# Substitutions in a minibinder against adenine phosphoribosyltransferase

The target was adenine phosphoribosyltransferase from Roseiflexus castenholzii, a purine salvage enzyme.

Target sequence: MTINLTDLIRNVPDFPVPGIQFKDITPLLQHGAAFKQVIDTLAARYEGRSLDAVVGVESRGFIFSAPLAYRLGIGLVPIRKPGKLPWETFAVEYDLEYGSNKLEMHRDALDPGARVVVIDDVLATGGTVAAACQLVETAGAVVEEVACLIELTLLKGRERLANYSFFSMLQY

Starting minibinder, 72 residues: SFRRRMLPRSVLKLFRKVHPDYDDHEVEQFLDNLMFSAASIEDDEEYKKFMEERMEILKKLLKEKEEERARR

Co-folded model of the target and the binder:
Amino acid sequence: MTINLTDLIRNVPDFPVPGIQFKDITPLLQHGAAFKQVIDTLAARYEGRSLDAVVGVESRGFIFSAPLAYRLGIGLVPIRKPGKLPWETFAVEYDLEYGSNKLEMHRDALDPGARVVVIDDVLATGGTVAAACQLVETAGAVVEEVACLIELTLLKGRERLANYSFFSMLQY
Amino acid sequence: SFRRRMLPRSVLKLFRKVHPDYDDHEVEQFLDNLMFSAASIEDDEEYKKFMEERMEILKKLLKEKEEERARR
């Protein structure tokens, strides 16, 4: 019997300020069978695709990318905020409607031609994940697919990922 | 138009002043949640009111922080 994952996503009103809706995934994470179902679904999707690595976006994306990499028996490549990685990096700056942000990946993390899946927890506007894909491509590697637990469909981040295959477990 | 409605720069500017300890990614997460909370509002006047109310909340929080610093 498949667990209904949406029952385990808590909607927290007024966080961090009044009128803001926050999707809290901790009830899902605390539910061992549900968390296993998420990882098993991703693993079943990617086994047999000859992937070389799982690329995970910090911090909450690691919750899903790390166990997936373990299940697939392949390495995890972290993508982090500026200044967090301890060795030489590729960096990408990406535009937002109000400014820009920046992400980094180790220059030696991926060989040219490596095939990867990019994992994050939530797709919102798509800026973060698109930047992660750009880092992978800067290393000469290939994004097989992008996957997220939650897609916030009204923000249309999927359109920003039009050049990539994209999968989401839950759509809001 | 929706493009005019999608310029939440004033809200973001105030949020940064109230929370100068948040890094750029934490601010992006706030913006994503703000836009998601507003995304189902179809009426332009309701959307404007929603954003103005968030502005007023942030202005009050900023004033409280400035008054606390003035007491030192």

The site on the target comprised the P16–I20 loop, the adjoining Q21–K23 strand, a hydrophobic patch of L152, L154, L155 and Y172, and the L96–Y98 loop. It also included A124 and a polar group formed by E58, S59, R60, K81 and T128. The binder met this surface with three helices, chiefly helix 2.

Each mutant was made from, and compared with, the best design so far, called the working design. All structures and effects described here are computational predictions, untested by experiment.

## L31->F

L31->F was predicted to be beneficial. In binder helix 2, leucine had rested against target Y98, whereas phenylalanine reached both Y98 and E97. The broader ring probably covered this loop better, and it entered the working design.

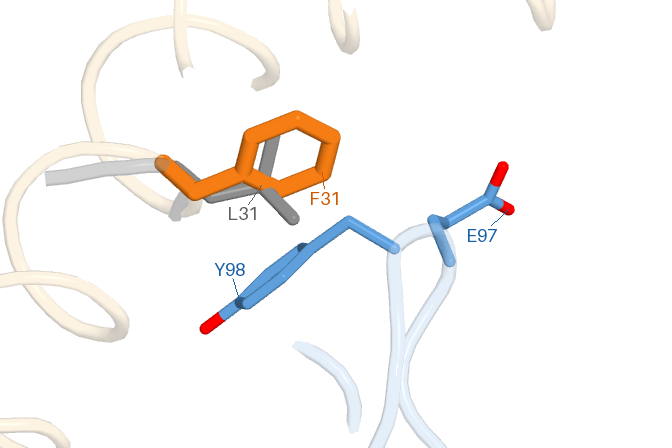
L31->F beside target E97 and Y98, with the old side chain gray, the new one orange and target residues blue. Here and below, any dashes link polar atoms that lie close in one sampled model; the text counts only contacts that most of the models share.

## I57->E

I57->E was neutral in silico and was not kept. Both side chains lay against target P18 from binder helix 3, suggesting that the methylene groups of glutamate could stand in for isoleucine.

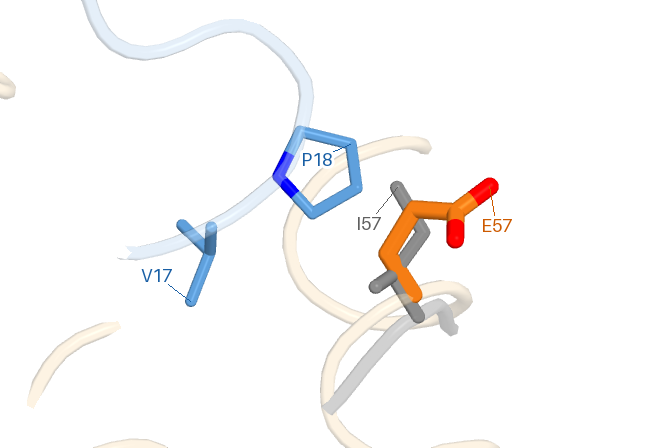
I57->E with target V17 and P18.

## F15->R/F36->Q

The F15->R/F36->Q mutant was expected to be a far weaker binder. Binder F15 in helix 1 had contacted target P16 and V17, while F36 in helix 2 had covered target L152, L154, L155 and Y172. The mutant could not be placed reliably and was discarded. Polar groups at two hydrophobic surfaces were a plausible cause, although their effects could not be separated.

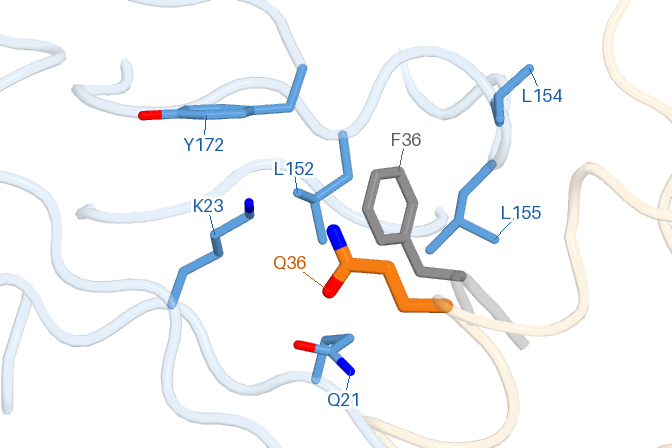
F36->Q, overlaid on the earlier design's pose, with target Q21, K23, L152, L154, L155 and Y172.

## F15->H/D23->H

With F15->H/D23->H, the modelled interaction became much weaker. The substitutions replaced the phenyl ring against target P16 and V17 and the binder loop carboxylate paired with target K81. Again no dependable binding mode emerged, and the pair was dropped. Losing F15 was common to both failures, which suggested, without proving, that it mattered.

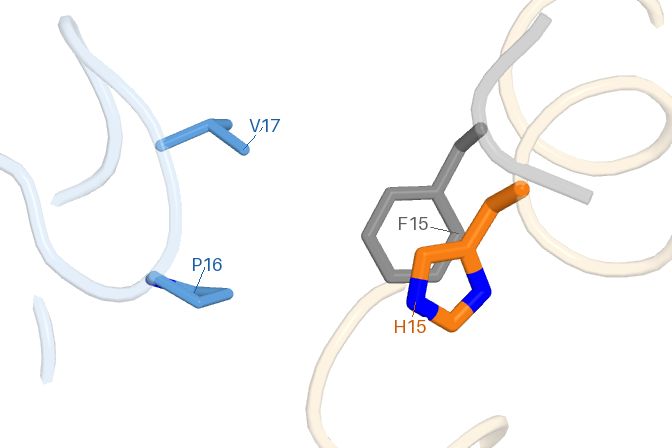
F15->H with target P16 and V17.

## H19->Y/H25->D

H19->Y/H25->D outperformed the working design in silico, and both substitutions were adopted. Binder loop residue H19 had lacked a stable contact, and tyrosine only grazed target P16 and V17. In helix 2, H25 had touched target K81, N101 and L103 and hydrogen-bonded to the K102 backbone, whereas aspartate lightly approached E58, S59 and K81.

The salt bridge to target K81 passed from binder D23 to E28, while binder R9 and Q29 gained packing against target E97 and F22, respectively. Binder F15 lost target V17, and binder D24 lost its backbone hydrogen bond to target N101. Added negative charge near K81 may have helped, but neither substitution was tested alone.

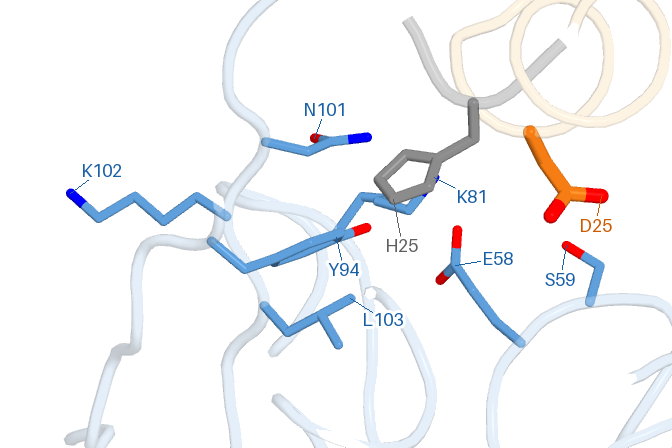
H25->D with target E58, S59, K81, Y94 and N101–L103.

## L12->F

L12->F was predicted to be deleterious and was set aside. Either residue in binder helix 1 contacted target Y98, but in the mutant binder F30 lost target I20. The larger side chain may have shifted how the binder sat.

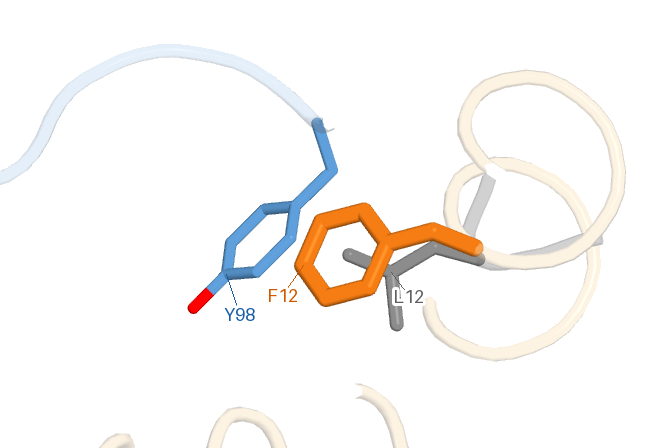
L12->F with target Y98.

## F36->A

F36->A left the modelled interaction about as strong as before. Binder F36 had leaned on target L152 and Y172, whereas alanine only skimmed L152 and L155, and binder R54 lost target G19. The ring thus appeared dispensable here, although the working design retained it.

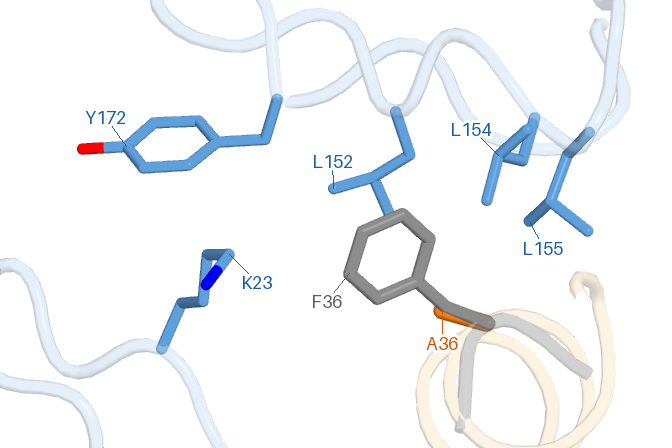
F36->A with target K23, L152, L154, L155 and Y172.

## R54->K

R54->K underperformed in silico, so arginine stayed. In binder helix 3, lysine preserved the hydrogen bond to the target P18 backbone and the contact with G19, but packed against I20 instead of P18. Binder N33 also lost target F22. The flat guanidinium group probably fitted the proline better than an amine of equal charge.

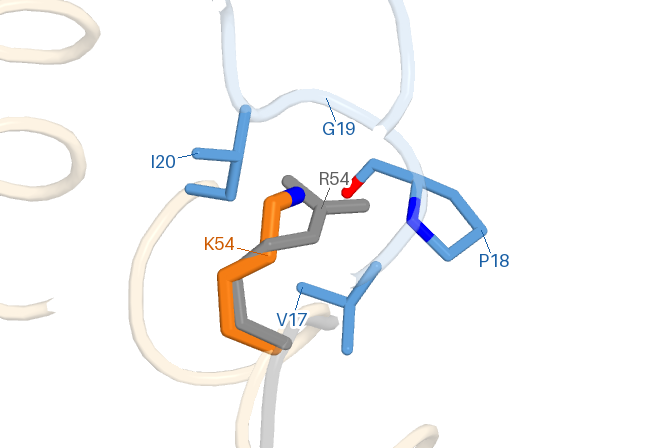
R54->K with target V17, P18, G19 and I20.

## P8->A/R54->K

P8->A/R54->K weakened the modelled interaction and was rejected. Position 8 in binder helix 1 had no persistent target contact as either residue, and K54 again traded packing against target P18 for I20. Binder R5 and D25 gained target E97 and S59, respectively, but binder R9 lost its hydrogen bond to the E97 backbone, and binder F30 and N33 lost target I20 and F22. The lysine alone could have accounted for the decline.

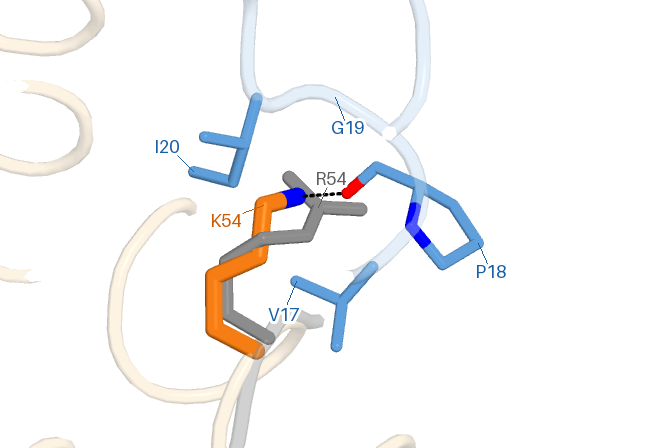
R54->K in the P8->A/R54->K mutant, with target V17–I20.

## L12->F/R54->K

A weaker binder was expected from L12->F/R54->K, which was not retained. Binder F12 still met target Y98, and K54 shifted its packing as before. Target E97 gained binder M35 but lost its contacts with binder R9 and F31. The two individually unfavorable substitutions did not rescue each other.

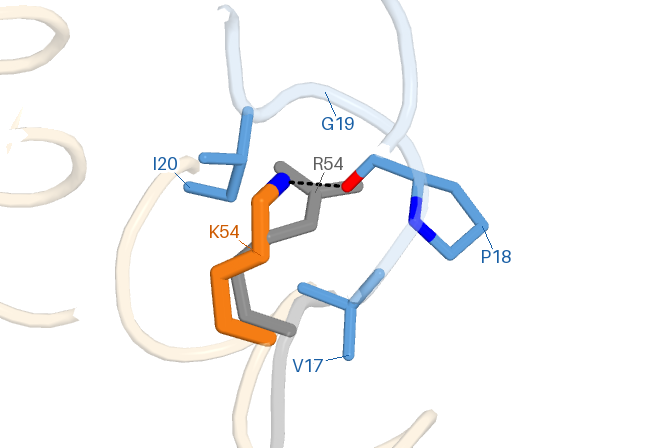
R54->K in the L12->F/R54->K mutant, with target V17–I20.

## Q29->Y

Q29->Y was predicted to be neutral. Glutamine in binder helix 2 had touched target F22, and tyrosine added K23, R60, V122 and a hydrogen bond to the K23 backbone. Contacts around binder helix 1 were rearranged, with L12 losing target Y98, and binder E28 lost its hydrogen bond to target T128. Gains and losses may have cancelled, and glutamine remained.

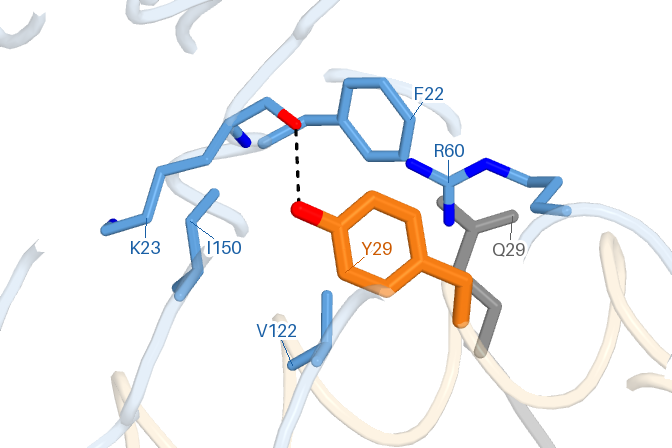
Q29->Y with target F22, K23, R60, V122 and I150.

## N33->F

The modelled interaction grew stronger with N33->F. Asparagine in binder helix 2 had contacted only target F22, while phenylalanine also reached K23 and L152. The ring plausibly suited a nonpolar surface formed by F22, L152 and the aliphatic stem of K23. It was carried forward.

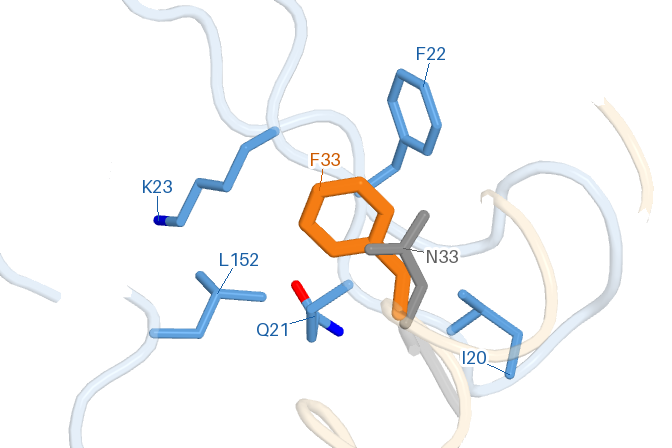
N33->F with target I20–K23 and L152.

## L34->V/R54->K

L34->V/R54->K underperformed the new working design in silico and was discarded. Valine in binder helix 2 kept leucine's contact with target I20, and K54 again packed against I20 at the expense of P18. Binder F30 lost target V17 and I20. The hold on this loop seemed to loosen, although valine's share in that was unresolved.

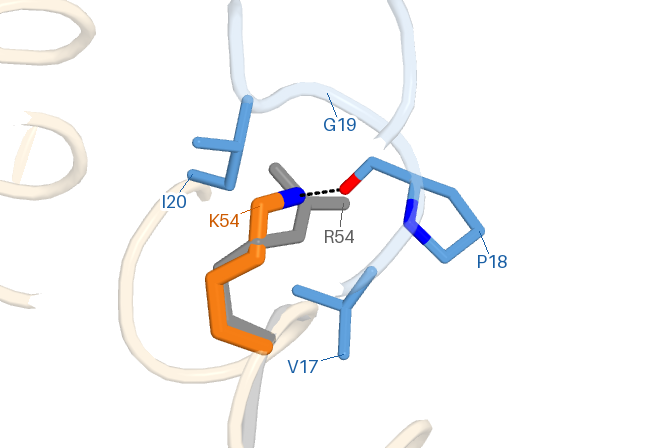
R54->K in the L34->V/R54->K mutant, with target V17–I20.

## L61->M

L61->M made no appreciable difference to predicted binding and was not adopted. Leucine in binder helix 3 had no lasting target contact, and methionine merely brushed target P16, consistent with a peripheral position.

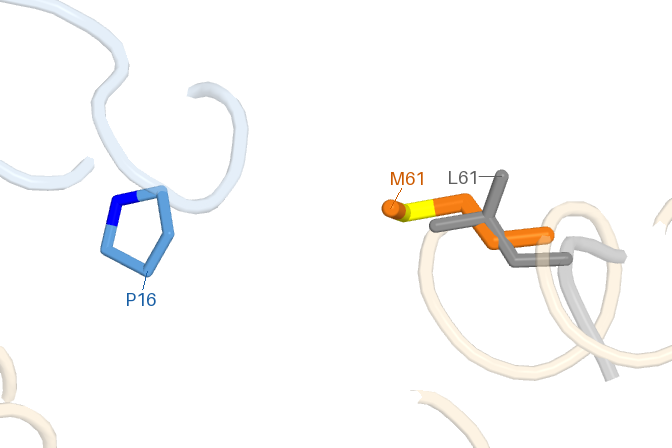
L61->M with target P16.

## P8->A/R54->K in the F33 background

With binder F33 present, P8->A/R54->K was again predicted to be deleterious and was dropped. Position 8 still made no stable contact. K54 kept the hydrogen bond to the target P18 backbone but none of arginine's packing against P18 and G19. Binder E28 gained a hydrogen bond to target N101, while binder F36 lost target K23. Hydrogen bonding alone apparently could not replace arginine's fit.

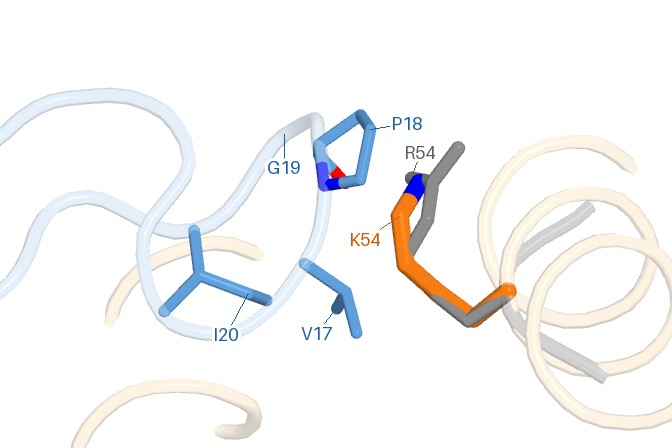
R54->K in the design carrying F33, with target V17–I20.

## L12->F in the F33 background

L12->F once more gave a weaker modelled interaction, and leucine was retained. Position 12 kept its contact with target Y98, and binder P8 and E28 gained contacts on that loop. However, binder F30 lost target V17 and I20, and binder F36 lost target K23. Extra bulk beside Y98 again seemed to disturb contacts elsewhere.

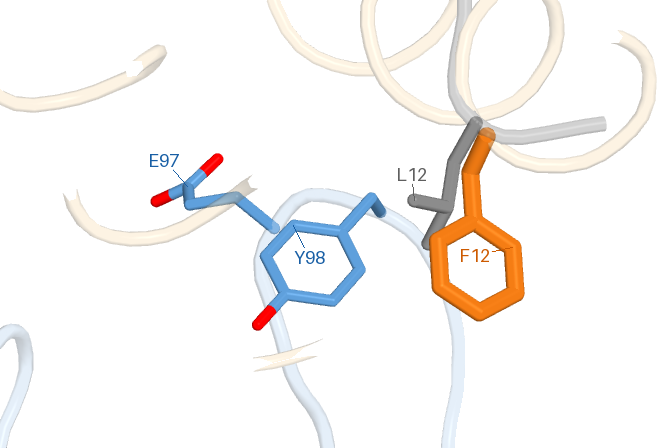
L12->F with target E97 and Y98.

## The final design: H19->Y/H25->D/L31->F/N33->F

The best design carried H19->Y/H25->D/L31->F/N33->F. Its interface was confidently modelled, and it was expected to be a far stronger binder than the starting design.

Final sequence: SFRRRMLPRSVLKLFRKVYPDYDDDEVEQFFDFLMFSAASIEDDEEYKKFMEERMEILKKLLKEKEEERARR

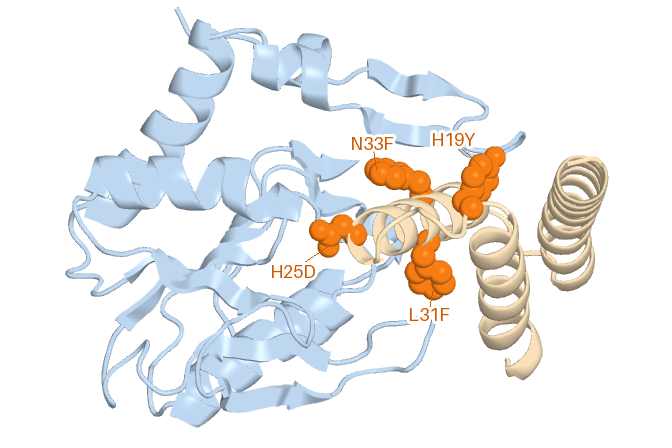
The final complex, with the target pale blue, the binder pale orange and side chains that differ from the start as orange spheres.

Against this target, the predictions favored aromatic side chains on binder helix 2, with F31 against target Y98 and F33 against target F22, K23 and L152. They also favored D25, though only tested together with Y19. In the final model, binder D25 and E28 both formed salt bridges with target K81 and hydrogen-bonded to target S59 and T128, respectively, although D25 lay near the like charge of target E58.

The target's P16–I20 loop was held by nonpolar binder residues F15, F30, L34, F50 and I57, together with R54, where arginine was preferred. Binder positions 29, 36, 57 and 61 each tolerated the single substitution tried, without gain. The predictions argued against lysine at binder position 54 and phenylalanine in place of leucine at 12. Less certainly, since the evidence came only from double mutants, they also argued against polar replacements for F15.